The target was HycA, the formate hydrogenlyase regulator from Enterobacteriaceae.

Target sequence: MTISELSVKAEFIADRHRRLQSQWHTYCNTLVQAITLSKYKLHHAISCEPEEGLSFYLFDHFIIRVVQAPDFNCHTIHYRLETRDGKESALIASAELDHKGMLDGQIANQDRPAVLEHYLSKIGKIYDCLYEAIEKDRPLEIADFAPDCAGLVLA

Starting minibinder sequence: RKISELSEDELDEIAELFAAFLEQNGHDGEPNLSTFLEFLPIYYINSFEDVSEDDFDRILELYRRRLQ

Predicted structure:
Amino acid sequence: MTISELSVKAEFIADRHRRLQSQWHTYCNTLVQAITLSKYKLHHAISCEPEEGLSFYLFDHFIIRVVQAPDFNCHTIHYRLETRDGKESALIASAELDHKGMLDGQIANQDRPAVLEHYLSKIGKIYDCLYEAIEKDRPLEIADFAPDCAGLVLA
Amino acid sequence: RKISELSEDELDEIAELFAAFLEQNGHDGEPNLSTFLEFLPIYYINSFEDVSEDDFDRILELYRRRLQ
Repeated sequence: MTISELSVKAEFIADRHRRLQSQWHTYCNTLVQAITLSKYKLHHAISCEPEEGLSFYLFDHFIIRVVQAPDFNCHTIHYRLETRDGKESALIASAELDHKGMLDGQIANQDRPAVLEHYLSKIGKIYDCLYEAIEKDRPLEIADFAPDCAGLVLA
Repeated sequence: RKISELSEDELDEIAELFAAFLEQNGHDGEPNLSTFLEFLPIYYINSFEDVSEDDFDRILELYRRRLQ
């Protein structure tokens, strides 16, 4: 491999990484703006702490974390639910965001209404579980929100 | 991209989001450039370069109109 060939490969790798990170930032901007500008009350309070990704406080007890998977060139976005004290967490859902800006292969990540609808579909079971438990006067645990198959969630 | 390149509708949207940020964080006083620069990376990650006091002054004017 010549130094010229290595340089071409290095530029391609850098360009793809830059594009993927740009799409991740676009998604974060689109989502936080969509939530803030929405006329519907979702009871999301946006965390302003300097941290990776997005965090939303929910009913003074939970935090929804929206984070990019840490692996290099990974397309996965994780939606995690944590208790505010930080002692419990669960992976609620995942999505794919590619370097072209396609969310789950179908949604442009700058399309604010579509991104909001997609987000709500990923975390909607949190509301379902909370509503059912409160309606039936039952306590809730973080495990009630996790998918049935832990290996699928973690792999 | 630069804030100076934005349409009036886009600037008004930034002002709306800035107002929401200030309300959520309990800002009771006059916002300044430092506060605006805290807001931008939350709502507009890596979106704008070379943000100036003139850019802030334009947003601040729109923000103040929304308070009236």

All the structures and binding changes described here came from computational predictions, not from experimental observation.

The first design combined N46G and D50N, both in a loop of the binder, and computed binding was essentially unchanged. N46 had donated or accepted a hydrogen bond with the target's H25, an interaction that glycine lost, while position 50 made no lasting contact as either aspartate or asparagine. That hydrogen bond therefore seemed to be worth little. The starting sequence remained the current lead.

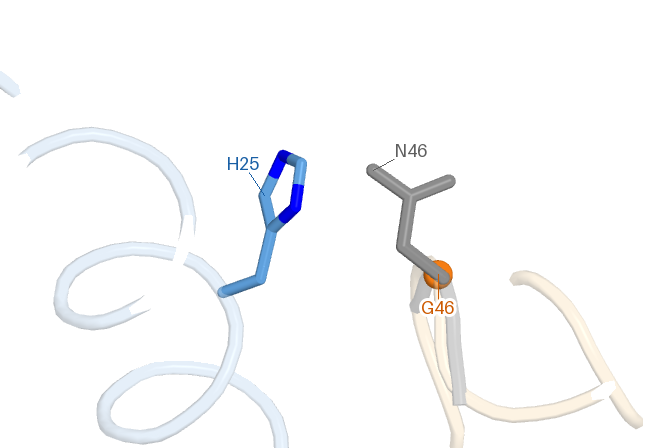
N46G near the target's H25, with the old side chain in gray, the new one in orange and target residues in blue. Dashes in these pictures mark polar contacts in a single prediction; the discussion ignores those that don't recur across predictions.

Y43H, in the binder's second helix, was computed to be about neutral and was not kept. The tyrosine had lain against the target's V32, T36 and I46, hydrogen bonding to T36 and, through the backbone, to Q33. Histidine, a smaller ring that can also hydrogen bond, preserved both bonds and traded I46 for closer contact with Q33. Elsewhere the binder's A20 and Q24 gained contacts around target T36, while its L17 and I45 lost some, and these changes may have cancelled out.

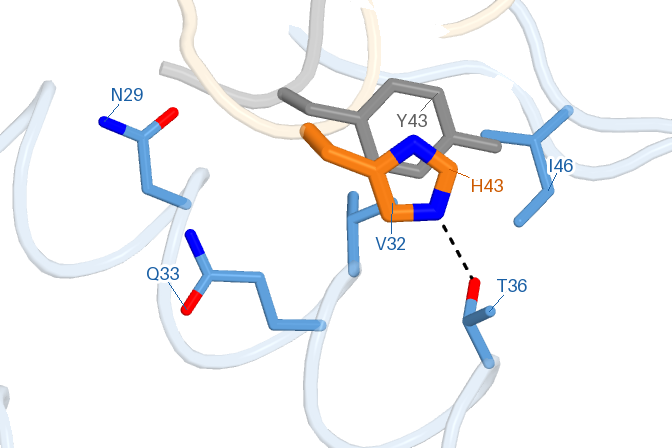
Y43H with target residues N29, V32, Q33, T36 and I46.

When Y43H was paired with E13D, in the first helix, computed binding went up. H43 behaved as it had on its own, and the binder's A20 and Q24 again engaged target T36. The aspartate kept the glutamate's salt bridge to the target's R112 but no longer reached L37. Since Y43H alone had been neutral, the gain pointed to E13D, at least alongside the histidine. A shorter acid has less flexibility to lose on pairing with arginine, which may be why it helped. This design became the current lead.

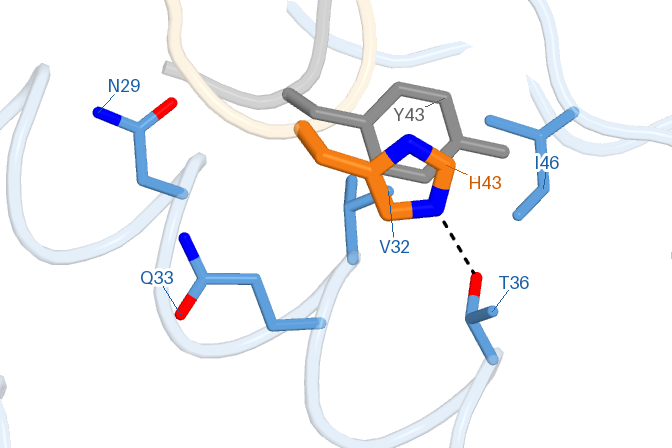
Y43H, here made together with E13D, among the target's N29, V32, Q33, T36 and I46.

Two leucine substitutions in the first helix, E16L and F21L, were computed to be strongly unfavorable, and the binder could no longer be placed reliably on the target. In the current lead, E16 rested against the target's L37 and F21 only grazed T36. Leucine beside leucine looks reasonable, and F21 had little contact to lose, so the interface did not explain the drop. Neither mutation was retained.

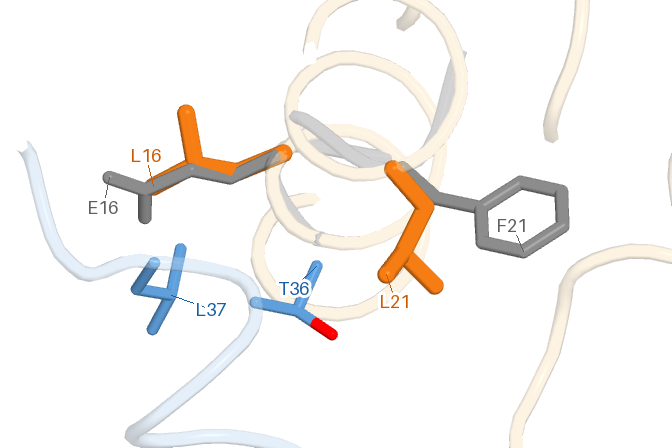
E16L and F21L laid onto the earlier design's pose, with target T36 and L37.

Computed binding also fell sharply with D13E and Y44R, which left the binding mode uncertain. The first mutation restored the original glutamate opposite the target's R112. The second replaced a loop tyrosine that lightly brushed the target's N29, Q33 and R112. Glutamate at position 13 had been compatible with a defined complex before, so suspicion fell on the arginine, whose positive charge might be repelled by R112, although it was not tested alone.

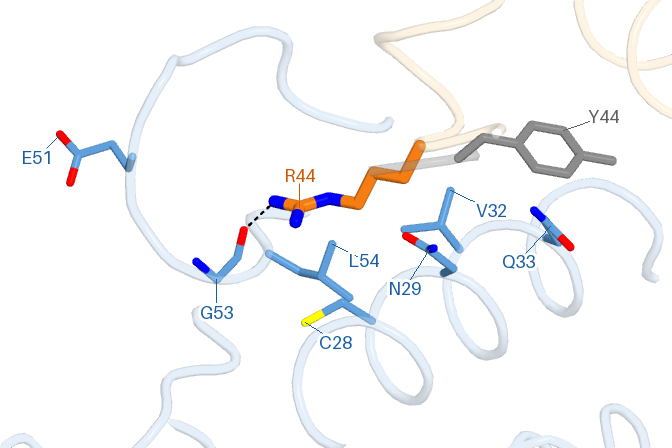
Y44R with the target's C28, N29, V32, Q33, E51, G53 and L54.

The next design carried F21D and H43K, and its computed binding was far below that of the current lead. Lysine maintained the hydrogen bonds to target Q33 and T36 but lost the histidine's close fit against V32 and Q33. D21, like the phenylalanine, had only marginal contact with T36, and a new backbone hydrogen bond from the binder's I45 to target H25 did not compensate. Losing the ring at 43 or putting a charge at hydrophobic position 21 could each have been costly.

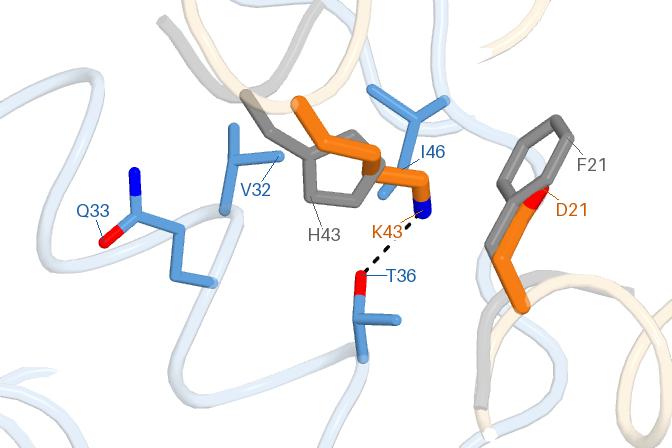
H43K and F21D with target residues V32, Q33, T36 and I46.

F21W alone made no appreciable difference to computed binding and was set aside. The tryptophan skimmed the target's T36 much as phenylalanine had, and the binder's I45 regained contact with target H25. Position 21 evidently had room for a larger aromatic ring, but the extra surface found little to do at the interface.

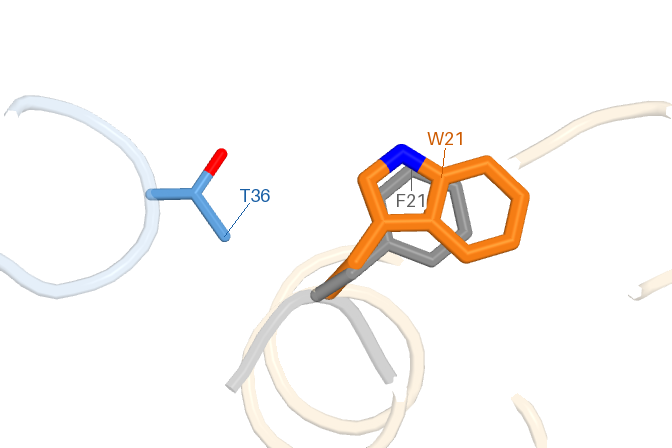
F21W beside the target's T36.

Together, D13Q and L17Y sent computed binding steeply down, with no dependable model of the complex. D13 had supplied the charge that paired with target R112, and neutral glutamine cannot form that salt bridge. L17, one helical turn along, had fitted against the target's Q33, T36 and L37, where a tyrosine might well be too bulky. Either change could have been responsible.

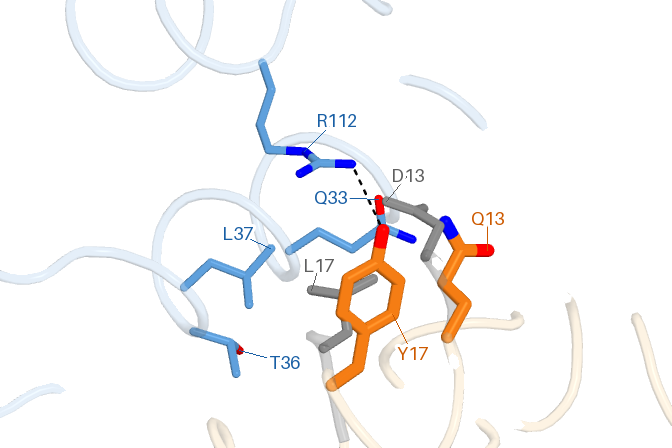
L17Y and D13Q with target Q33, T36, L37 and R112.

The combination of L17G and I45L was likewise computed to be very unfavorable, and the binder's position became ill defined. Glycine removed the side chain that had met the target's Q33, T36 and L37, and it also tends to destabilize helices. In the binder's loop, I45 had touched target C48 and made a backbone hydrogen bond to N29. Leucine could in principle keep that bond, but its different branching might alter the loop. The two effects could not be separated.

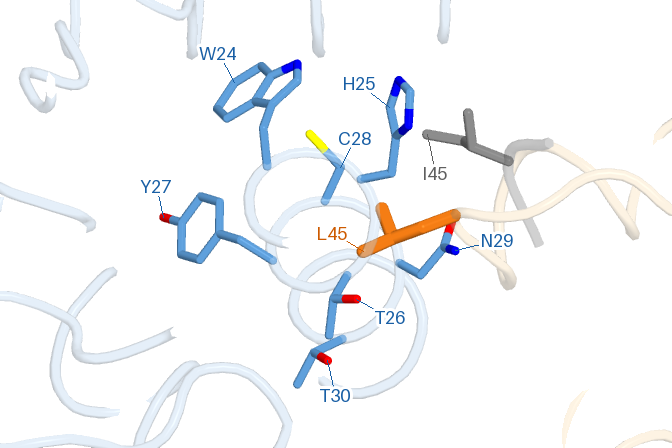
I45L laid onto the earlier design's pose, with target residues W24 through T30.

With F21I and Y44V, computed binding dropped far below the current lead, and again no trustworthy arrangement emerged. Both aromatic residues had been only lightly involved with the target, F21 at T36 and Y44 at N29, Q33 and R112, so direct contacts did not account for the loss. One possibility was that the rings supported the binder's own structure in a way that smaller, branched side chains could not.

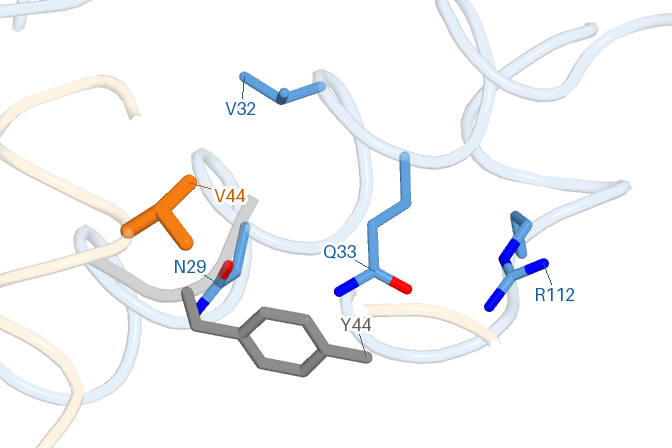
Y44V with the target's N29, V32, Q33 and R112.

The single mutation L17V raised computed binding. Valine kept the leucine's contacts with target Q33 and L37 and gave up the one with T36. At the same time the binder's loop gained contacts, with I45 reaching the target's P50 and N46 settling against H25. A compact, branched hydrophobic side chain may have let the binder seat itself better across the whole site. L17V joined E13D and Y43H in the current lead.

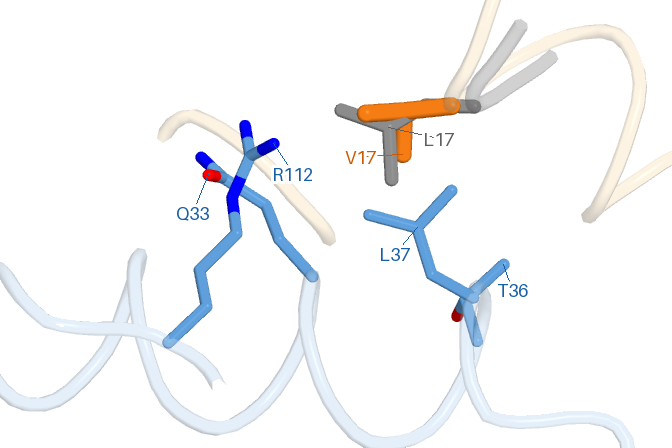
L17V with target residues Q33, T36, L37 and R112.

Computed binding held steady with E16W, which was not carried forward. Tryptophan leaned on the target's L37 just as glutamate had and found no additional partner. The tolerance for such different side chains suggested that position 16 lay at the rim of the interface and did not need its charge. It also made F21L the likelier culprit in the earlier double leucine design.

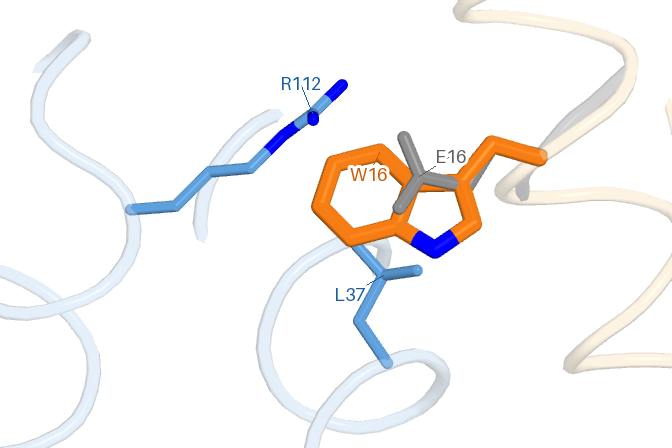
E16W near the target's L37 and R112.

D13E with E23Y, both in the first helix, was computed to be unfavorable. The longer acid still formed a salt bridge with target R112, and position 23 had no persistent target contact before or after. However, the binder's Q24 lost its packing against target T36, and I45 drew away from P50. This agreed with the earlier preference for aspartate at 13, though the tyrosine may have contributed. The current lead stood.

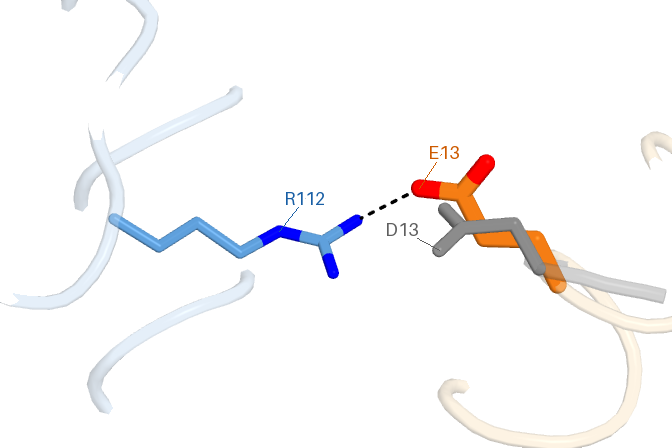
D13E opposite the target's R112.

Introducing D13M and A20E cut computed binding heavily. Methionine lay along the target's R112 but could not pair with its charge. Glutamate at 20, in the same helix, contacted target T36 and L37 as alanine had, bringing a larger, charged group to a spot that a methyl had filled. The binder's V17 picked up T36, while its loop lost packing against target P50 and H25. The missing salt bridge and crowding at 20 were both plausible causes.

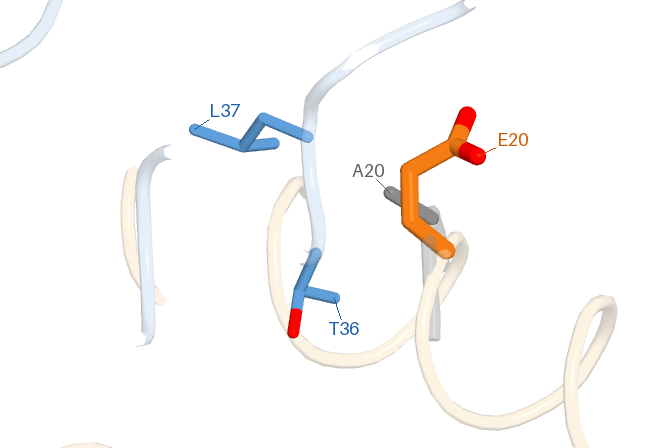
A20E with target T36 and L37.

E16P was computed to be severely unfavorable. The glutamate's contact with target L37 dwindled to a slight touch. Because tryptophan had been accepted here, the likelier problem was the backbone: proline lacks the amide hydrogen needed within a helix, and it could have distorted the stretch that presents the binder's D13, V17 and A20.

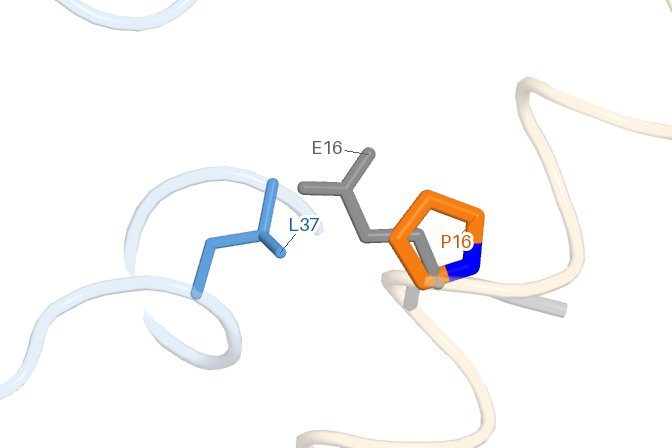
E16P next to the target's L37.

Swapping acid for amide with E23Q left computed binding about where it was. Neither side chain made a sustained contact with the target, so the charge appeared dispensable in this setting. The current lead kept its glutamate.

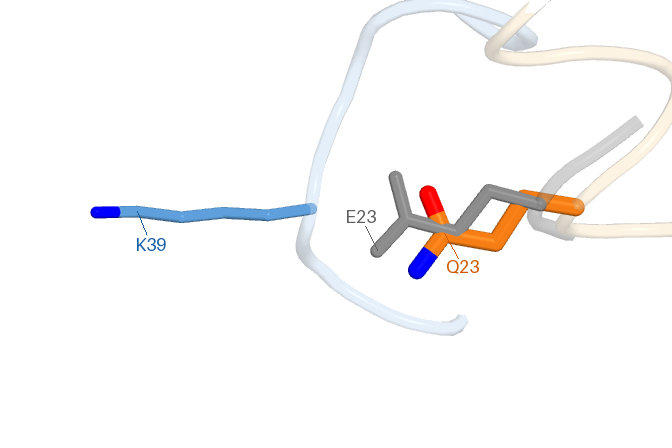
E23Q with the target's K39.

Computed binding went up with Q24L and N46Y. Q24, in the first helix, had rested on target T36 and hydrogen bonded to its backbone. Leucine instead lay against K39 and K41 in a target loop, presumably using the hydrocarbon portions of those lysines, and the binder's A20 and E23 also came into contact with K39. In the binder's loop, tyrosine gave up the asparagine's hydrogen bond to target H25 but covered both H25 and P50, ring-shaped partners well suited to an aromatic side chain. Both mutations traded a hydrogen bond for broader packing, and neither could be credited separately. Both entered the current lead.

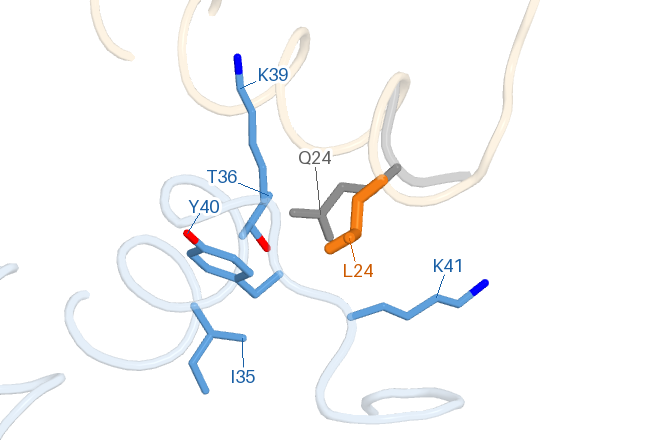
Q24L with target residues I35, T36, K39, Y40 and K41.

P31L, in the loop between the binder's first two helices, brought a large fall in computed binding and was discarded. Neither proline nor leucine had a stable target contact. Farther away, the binder's Y46 gained a hydrogen bond to the backbone of target P50 and I45 lost contact with H25, which hardly explained so large an effect. The rigid proline may have helped to hold the helices in position.

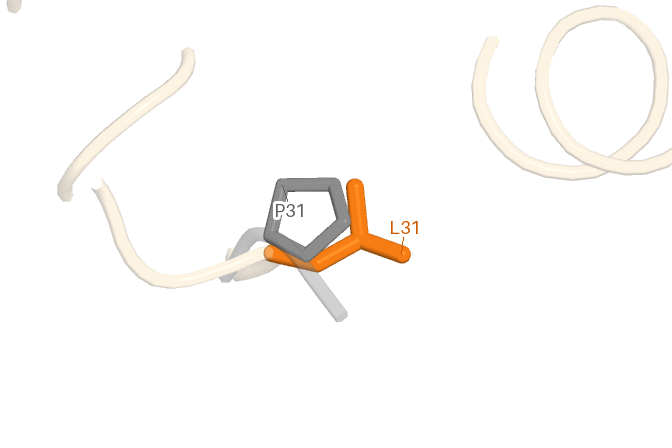
P31L, with no target residue close enough to be drawn.

V17I together with F21W produced no clear change in computed binding, so the current lead was retained. Isoleucine kept the contacts with target Q33 and L37 and added T36, which the tryptophan now also pressed against. In exchange, the binder's A20 lost target L37 and E23 lost K39. The added bulk seemed to redistribute the contacts without improving the overall fit.

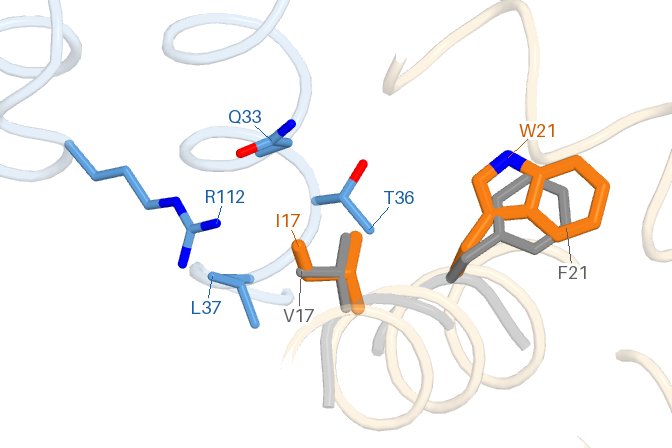
V17I and F21W with the target's Q33, T36, L37 and R112.

The best design overall carried E13D, L17V, Q24L, Y43H and N46Y. Its computed binding was far above that of the starting minibinder, and its interface was predicted with confidence.

Final sequence: RKISELSEDELDDIAEVFAAFLELNGHDGEPNLSTFLEFLPIHYIYSFEDVSEDDFDRILELYRRRLQ

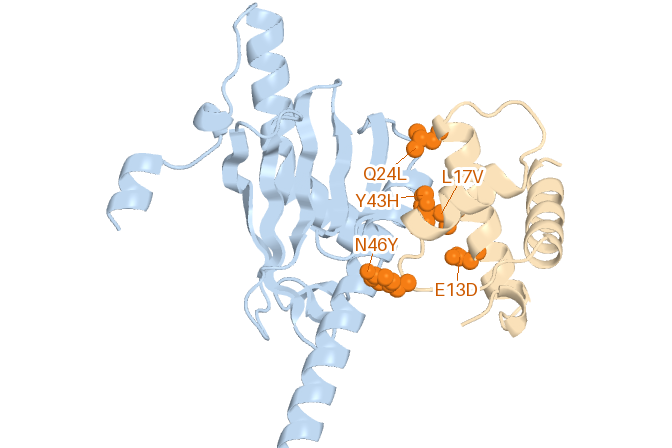
The whole final complex, with the target in pale blue, the binder in pale orange and the side chains that differ from the start as orange spheres.

Taken together, the predictions favored a binder that covered the HycA helix running from H25 to L37 and extended to its neighbors. Along the binder's first helix, that meant an acid at 13, preferably aspartate, to pair with target R112, and a compact hydrophobic residue, valine or isoleucine, at 17 against Q33 and L37. The best design kept a small alanine at 20 against target T36, L37 and K39, and had leucine at 24 against K39 and K41. Its E23 also formed a salt bridge with K39, whose value was not tested in that setting.

On the other side of the interface, the predictions favored a hydrogen-bonding ring at binder position 43, histidine or tyrosine, facing target V32, Q33 and T36. The following loop did best with Y44 on target Q33, I45 against H25, N29 and C48, and tyrosine at 46 across H25 and P50, while the I45 backbone and S47 hydrogen bonded to N29.

The clearest things to avoid, by these predictions, were proline at 16 in the first helix and leucine in place of P31. Computed binding also fell heavily in every design that removed the charge at 13, put glycine or tyrosine at 17, placed glutamate at 20 or leucine at 45, or lost the ring at 21, 43 or 44. Those mutations all came in pairs, so the individual warnings were less certain.